Engineer: A proline sits among leucines in a loop at this site on the target, segregation and condensation protein B from Bacillus mycoides. The binder is a 94-residue minibinder.

Target: MDRKEQKAIIEGLLFVAGDEGIYPEQIAKVLEVEVEEVLNSIEEMQKECEGSNRGLQIVQYAKVYRFATKKEHASYYQKLIDTPTAASLSQAALETLAIVAYRQPITRTEMEEIRGVKTDKALQTLVSHLLIKETGRAEGPGRPILYGTTKEFLDTFGLKTLDDLPPLSEENEQMNEADLFFGSLQELSK

Starting binder: SRRRRERFQILFIMFFLAARMHIKSLQNSDDPEVTAESTSSDLLSDLTSTLAYEIGDPTLSFDSMDELIDYLENNEDFRYWYDLVKDAYDIITQ

This is the structural model for those sequences.
């Protein structure tokens, strides 16, 4: 494996690692090389990223390496942040987000019961976009993670508080036995 | 019946979120290409796609927001969706 290919693989590993970053020891293990060689390759990549034709740099924080944007481009990225990120969400992710917003605190299994399909990918997308977060753990076997919306969710959709969400269903429907059972089932699941 | 009501709730929330996203984009954008017209077109596309998904008709299409609004107005099942979409469109075009 030549040095150019090694740096290309490191670039991919940094991309996959995302905001959490990756330890150089993990990279060294994947590539089956010494950590010192990884550090030298990263240093070369950092110098290469300093060129005006690159939008990213490699930064180190808390002993991990990750990609970051360049500060001289911040105004362009701020325009993207001010634009709702929901434009990049699939229908599945938007559906999952709506369920969390309406039913929080909620577990992945509960989301899957409502959707009728696996929700792992949609959930990962929403967490990575900072639209939902872990808010605690449910009682019971496995102590599953509870999810809720974030401040970033409110900002993205132009809401001041969760009370700006529309009051749905119960106001629009006459009370009947099905509605009473629905409320009772939700309470029992706690 | 409960699953049907829950699906309508989800669909309504999806419409609400889509509309808020587009309104916020219009209000906060410095991009001169983000206009009431472009925002209305993007909203139409998003709402049409959501509605097509829910009713199971991938050929569903509308030439304008006015056509979508007329479609919702003429179907009692969509009354709350009509109110939401009409309000959003009025905000975008004012």
């Amino acid at each position: 494996m030549d040095r150019k290919e090694q740096k290309a693989i490191i670039e991919g590993l940094l991309f996959v690692a995302g905001d959490e970053g990756i330890y150089p020891e993990q990279i060294a293990k994947v590539l089956e090389v010494e950590v010192e060689e990884v550090l030298n390759s990263i240093e070369e990549m950092q110098k290469e990223c300093e060129g005006s034709n690159r939008g990213l740099q490699i930064v180190q924080y808390a002993k991990v390496y990750r990609f970051a944007t360049k500060k001289e481009h911040a105004s362009y990225y701020q325009k993207l942040i001010d634009t709702p990120t929901a434009a990049s969400l699939s229908q599945a992710a938007l559906e999952t987000l709506a369920i969390v917003a309406y039913r929080q605190p909620i577990t992945r299994t509960e989301m899957e019961e409502i959707r009728g399909v696996k929700t792992d990918k949609a959930l990962q997308t929403l967490v990575s976009h900072l639209l939902i977060k872990e808010t605690g753990r449910a009682e019971g076997p496995g102590r599953p993670i509870l999810y809720g919306t974030t401040k970033e969710f409110l900002d993205t959709f132009g809401l001041k508080t969760l009370d700006d969400l529309p009051p749905l269903s119960e106001e629009n429907e006459q009370m009947n036995e099905a509605d009473l059972f629905f409320g009772s089932l939700q309470e029992l699941s706690k | 019946s409960r699953r049907r009501r829950e699906r309508f709730q989800i669909l309504f929330i999806m419409f609400f979120l889509a509309a808020r996203m587009h309104i916020k984009s219009l209000q906060n954008s410095d991009d001169p290409e983000v206009t009431a017209e472009s925002t209305s077109s993007d909203l139409l596309s998003d709402l049409t796609s959501t509605l097509a998904y829910e009713i199971g008709d991938p050929t569903l299409s509308f030439d304008s927001m006015d056509e979508l609004i007329d479609y919702l107005e003429n179907n009692e099942d969509f009354r709350y969706w009509y109110d939401l979409v009409k309000d959003a469109y009025d905000i975008i075009t004012q």

Analyst: All structures and binding outcomes here are computed by a prediction model, so they are plausible estimates rather than measurements. Each mutant is compared with the baseline, the best design so far. Substitutions are always in the binder.

Engineer: The start has no reliable pose, so its contacts are unknown. Are F16Q and H22Y, on helix 1, likely to reinforce the interaction?

Analyst: No, they likely undermine it. The mutant has no reliable pose either, so contacts cannot say why. Neither is kept.

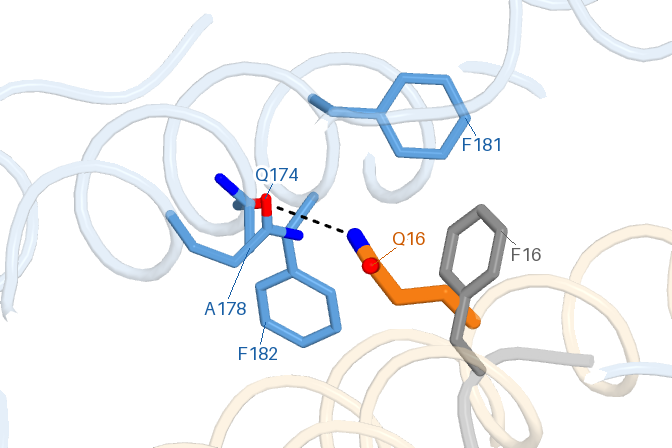
F16Q near target Q174, A178, F181 and F182, with the old binder overlaid on the new pose, the old side chain gray, the new one orange and target residues blue. Only one of the repeated predictions is pictured each time, with dashes for its possible hydrogen bonds; a bond that most other predictions lack is treated as absent in the text.

Engineer: From that same unplaced start, would the binder bind better or worse after F8R and S25R on helix 1?

Analyst: Far better, by prediction. A defined pose appears, with R25 against target D82 and R8 lacking a steady partner. The new contact may help, as may losing an exposed hydrophobic ring, but their effects cannot be separated. Both enter the baseline.

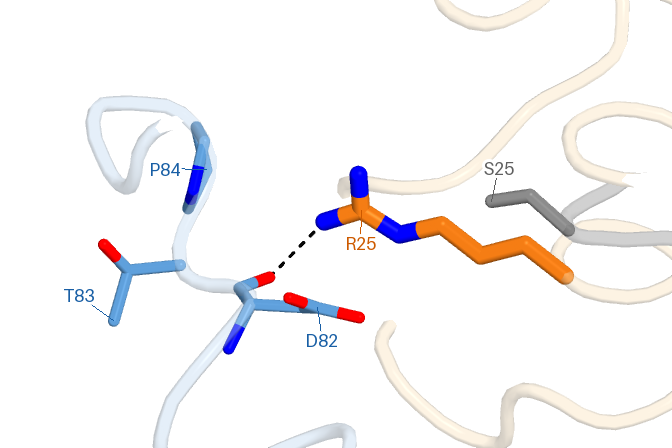
S25R with target D82, T83 and P84.

Engineer: Binder R5 on helix 1 and Y80 on helix 4 have no lasting target contacts. Are R5S and Y80A likely to hurt the interaction?

Analyst: Yes, they likely hurt it. S5 stays free, A80 grazes target A178, and binder I13 loses target P166. The cost may be indirect, through the binder's own structure.

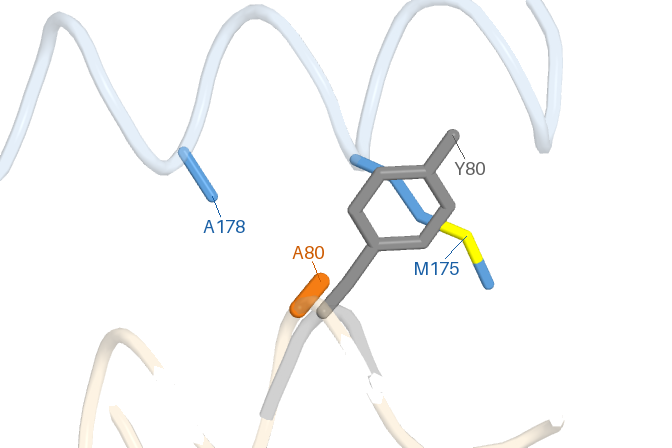
Y80A near target M175 and A178, with the old binder overlaid on the new pose.

Engineer: On helix 2, S49 rests against target Q91, while W81 on helix 4 has no steady partner. What do S49D and W81L do to the strength of the complex?

Analyst: They are predicted to strengthen it greatly. D49 only brushes Q91 and L81 stays off the target, which explains little. Elsewhere, binder Q9 gains target S169 and binder K24 gains target D155, so helix 1 may sit better. Both substitutions are carried forward.

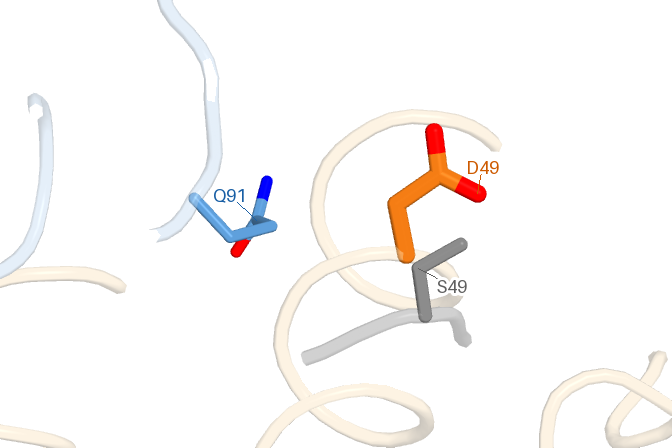
S49D beside target Q91.

Engineer: Binder D83, on helix 4, makes no consistent contact. Does D83N leave the binder less sticky?

Analyst: No, it is expected to be about equally sticky. N83 skims target A178 and the pose shifts. Binder R7 gains a salt bridge to target E95 while binder Q9 loses target S169, possibly an even trade. The baseline keeps D83.

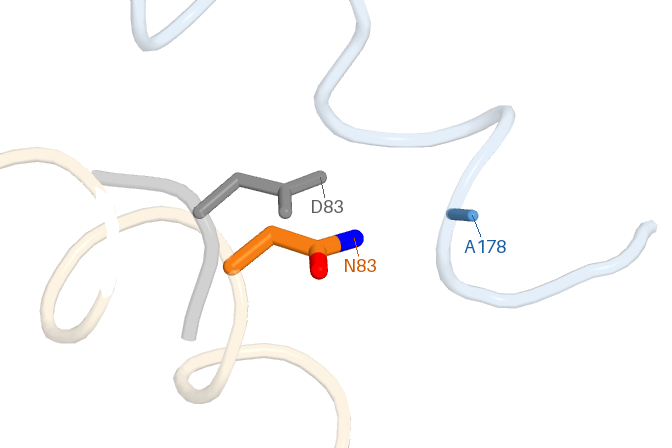
D83N beside target A178.

Engineer: On helix 1, E6 forms a salt bridge with target R103 and leans on I114, while binder F16 nestles against target L159, L165 and P166. Are E6R and F16R likely to reinforce the interaction?

Analyst: No, they likely undermine it severely. R6 puts positive charge beside R103. R16 keeps P166 and hydrogen-bonds to the backbone of target D164, but leaves the leucines, and the pose shifts. Repulsion and lost hydrophobic packing are both plausible causes.

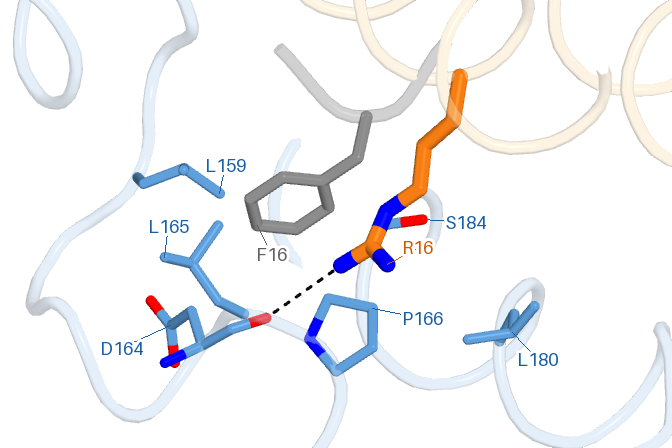
F16R with target L159, D164, L165 and P166.

Engineer: Also on helix 1, Q9 touches target L168 and S169 and hydrogen-bonds to the L168 backbone. Binder L17 lies against target F153 and F157. Is binding better or worse after Q9N and L17Y?

Analyst: Far worse, it is predicted, and the binder no longer has a dependable placement. Asparagine may be too short for the backbone bond, and tyrosine too large and polar for the phenylalanine patch. Either could be responsible.

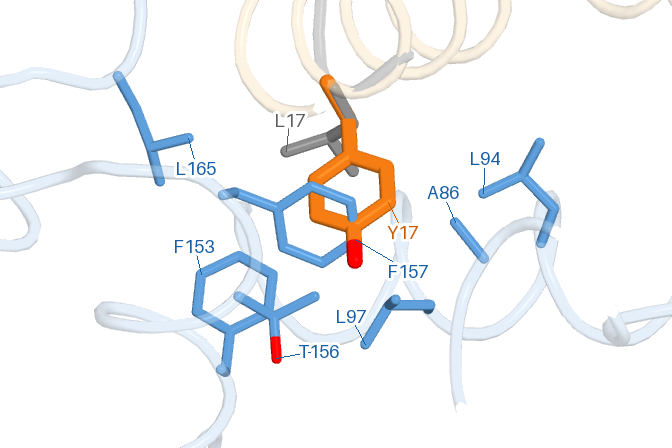
L17Y overlaid on the earlier pose, near target L94, F153, T156 and F157.

Engineer: Binder F16 contacts the target loop at L159, L165 and P166. Is F16L alone likely to hurt?

Analyst: Yes, it likely does. L16 retains only P166. In the shifted pose, binder Q9 trades target S169 for Y102, and binder M21 meets target A87. Hydrophobicity alone seems insufficient here, since leucine apparently cannot span the surface that the ring covers.

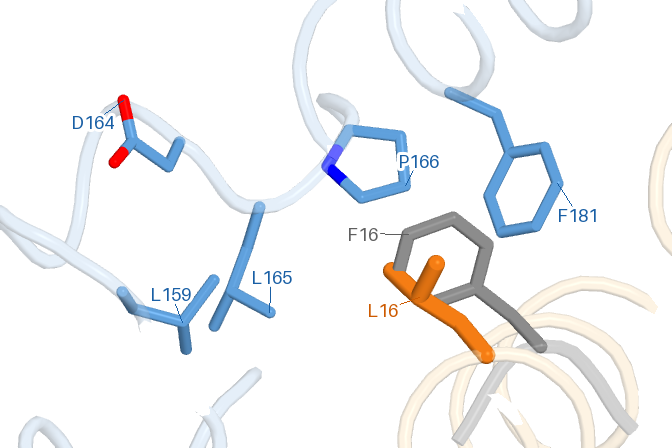
F16L with target L159, L165 and P166.

Engineer: On helix 1, F12 touches target P166, and binder I13 fits against target A98 and Y102. What do F12K and I13F do to the complex?

Analyst: They are expected to weaken it greatly. K12 finds no stable partner, and F13 keeps Y102 but exchanges A98 for P166. A ring may fit poorly where isoleucine reaches the small alanine, although the lysine could share the blame.

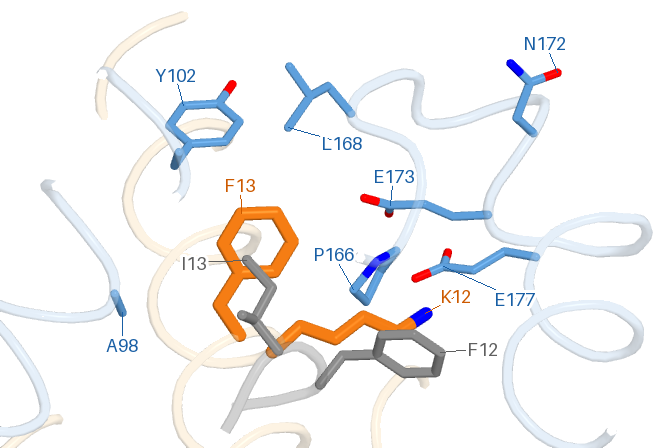
I13F and F12K with target A98, Y102, P166 and L168.

Engineer: Binder M14, midway along helix 1, lies across target L94 and E95. Does M14Y make the binder less sticky?

Analyst: Yes, much less sticky in the prediction. Y14 keeps L94 but not E95, and the pose shifts. On helix 2, binder T50 and Y53 lose their hydrogen bonds to target Q91 and E95, respectively. The rigid ring probably disturbs a junction that flexible methionine accommodates.

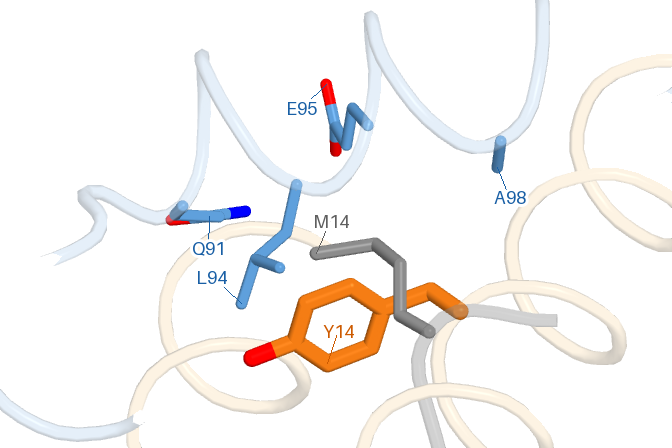
M14Y with target Q91, L94, E95 and A98.

Engineer: Binder E6 pairs with target R103 and touches I114, while binder R25 now only grazes target D82. Are E6F and R25A likely to reinforce the interaction?

Analyst: No, they likely undermine it badly. F6 lies against R103 and I114 with no salt bridge, A25 has no lasting contact, and the pose moves. Both mutants that remove E6 fare very poorly, suggesting that its charge matters, though neither changes it alone.

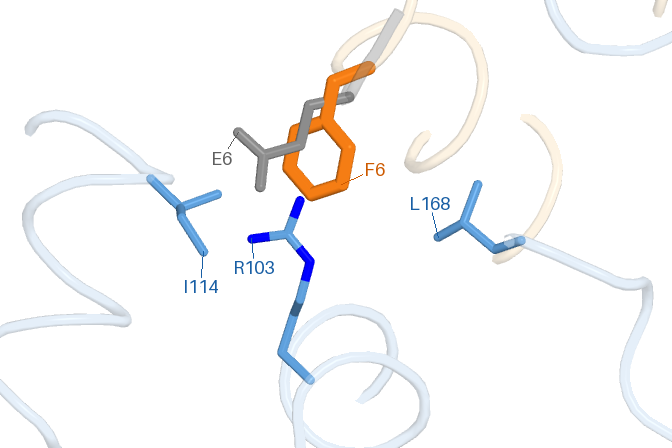
E6F with target R103, I114 and L168.

Engineer: On helix 1, I10 meets target I99. Binder R20 lies along target F157 and hydrogen-bonds to the G158 backbone. Would binding be better or worse with I10P and R20I?

Analyst: Much worse, as modelled, with no trustworthy pose. Proline lacks the amide hydrogen a helix needs and may distort helix 1, while an isoleucine side chain cannot supply arginine's hydrogen bond. Their shares are unknown.

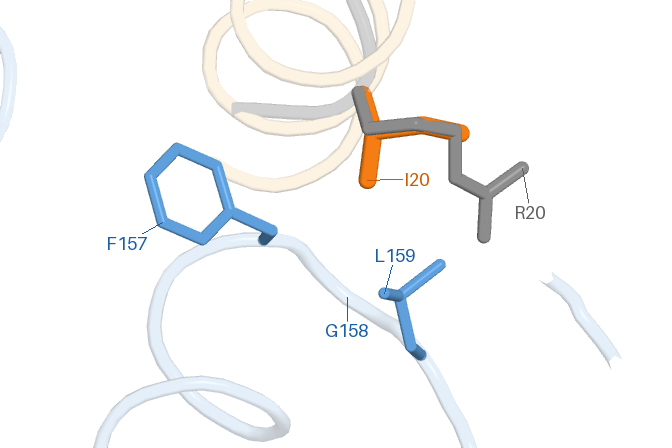
R20I overlaid on the earlier pose, near target F157, G158 and L159.

Engineer: Binder F16 covers target L159, L165 and P166, next to where binder R20 meets target F157 and G158. Is pairing F16Y with R20I likely to hurt?

Analyst: Yes, it likely hurts a great deal. Y16 keeps only P166, and I20 keeps F157 without the G158 bond. The pose shifts, and binder K24 moves from target D155 and G158 to T156. A hydroxyl may be unwelcome among the leucines, and the missing backbone bond may add to the cost.

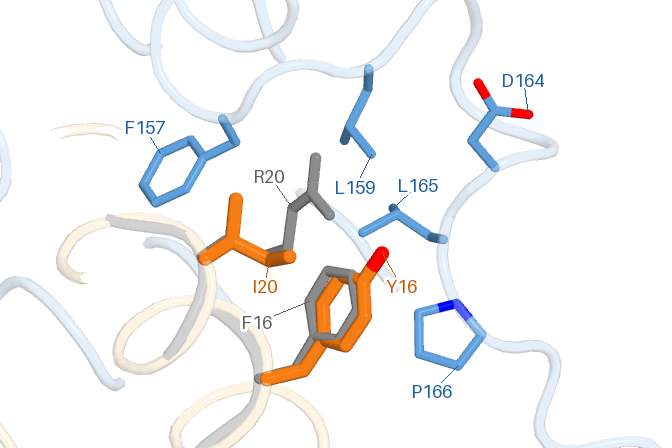
R20I and F16Y near target F157, L159, L165 and P166, with the old binder overlaid on the new pose.

Engineer: Y53, on helix 2, rests on target Q91 and E95 and hydrogen-bonds to the latter. What does Y53D do to the strength of the complex?

Analyst: It is predicted to weaken it. D53 keeps Q91 but loses E95, and binder F16 slips off target L165. Aspartate is short and negatively charged, so it is probably a poor partner for a glutamate that accepts tyrosine's hydrogen bond.

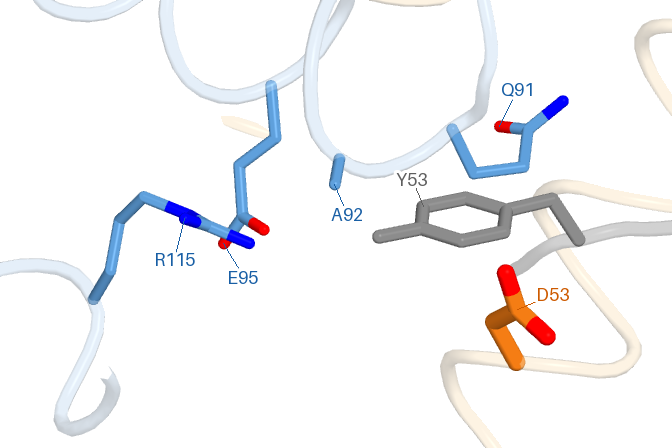
Y53D with target Q91, A92, E95 and R115.

Engineer: Binder F12 sits against target P166. With F12Y, does the binder become less sticky?

Analyst: Yes, it is expected to be less sticky. Y12 still touches P166, and binder R7 even gains a salt bridge to target E95. The contacts do not explain the decline.

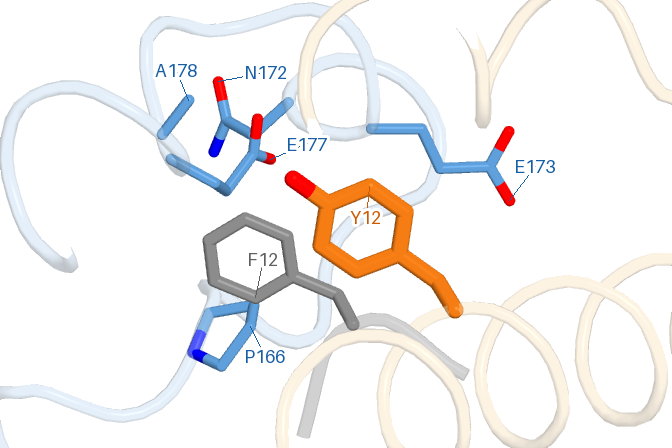
F12Y with target P166, N172, E173 and E177.

Engineer: At that same contact with target P166, is F12Q likely to reinforce the interaction?

Analyst: No, it likely leaves it as is. Q12 also reaches P166, and binder Q9 gains target Y102 as the pose shifts. An aromatic ring therefore seems optional at position 12, although tyrosine shows that not every replacement is tolerated. The baseline keeps F12.

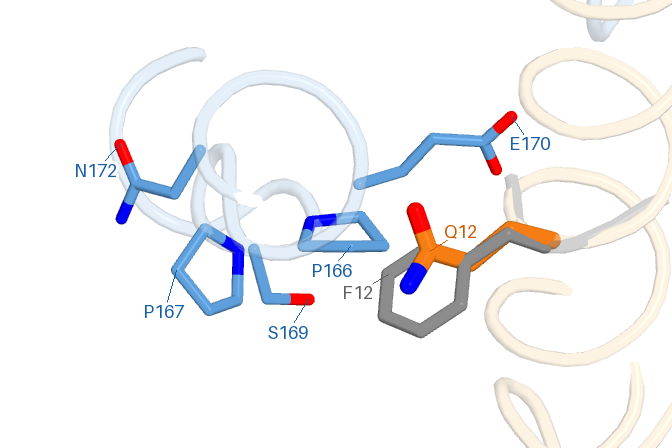
F12Q with target P166, P167, S169 and E170.

Engineer: Early in helix 1, R5 and R7 have no steady target partners in the baseline. Would the binder bind better or worse after R5M and R7M?

Analyst: Worse, according to the prediction. M5 stays unengaged and M7 brushes target E95 and I114. Binder Q9 and D87 gain target Y102 and F182, respectively, so the contacts offer no clear cause. Losing positive charge near an acidic stretch of the target may matter.

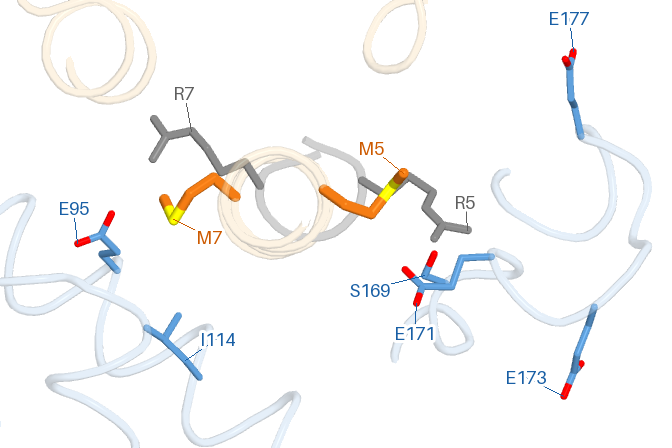
R5M and R7M with target E95, I114, E171, E173 and E177.

Engineer: Binder A18, on helix 1, makes no regular contact with the target. Is A18L likely to hurt the interaction?

Analyst: No, it is predicted to help. L18 reaches target L94, which binder M14 also touches. The longer side chain presumably extends the hydrophobic contact across a gap that alanine leaves open. A18L joins the baseline.

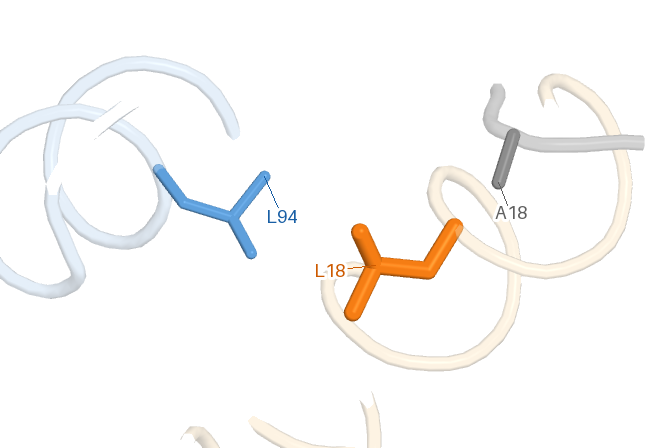
A18L beside target L94.

Engineer: Which design ranks best overall?

Analyst: The one carrying F8R, A18L, S25R, S49D and W81L. It is predicted to bind far better than the start, and its modelled interface is confident.

Best design: SRRRRERRQILFIMFFLLARMHIKRLQNSDDPEVTAESTSSDLLSDLTDTLAYEIGDPTLSFDSMDELIDYLENNEDFRYLYDLVKDAYDIITQ

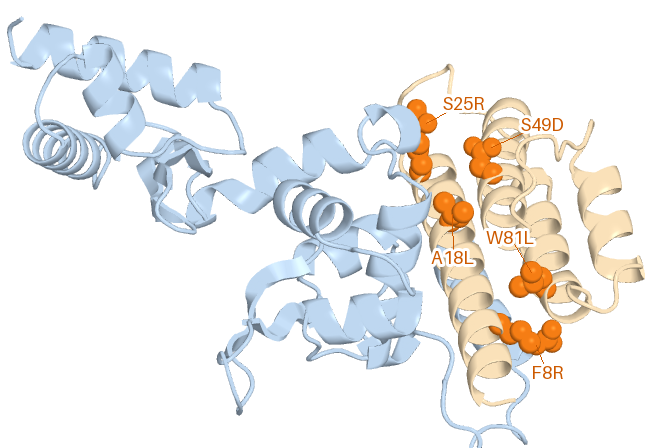
The whole final complex, with the target pale blue, the binder pale orange and side chains that differ from the start as orange spheres.

Engineer: What does this target want from a binder?

Analyst: The predictions favor a helix with a closely fitted hydrophobic face. Binder I10, I13, M14 and L18 follow the target helix from L94 to Y102, binder L17 and M21 meet target F157, and binder F16 spans target L159, L165 and P166. Single substitutions give the clearest preferences: phenylalanine over leucine at 16, methionine over tyrosine at 14, and leucine over alanine at 18. Position 12 accepts phenylalanine or glutamine.

Around that face, they favor matched polar groups. Binder Y53 hydrogen-bonds to target E95 and R115, and binder T50 to target Q91. An acid at binder position 6 pairs with target R103, and the long side chains of binder R20 and K24 reach the target backbone at G158 and D155. Support for E6 and R20 comes only from paired substitutions, and for T50, M21 and K24 only from contacts. R8 with R25, and D49 with L81, are favored as pairs.

The predictions argue against tyrosine at 12 or 14, leucine at 16 and aspartate at 53. Less directly, they warn against positive charge facing target R103, bulky rings at 13 or 17, polar groups at 16, and proline within helix 1.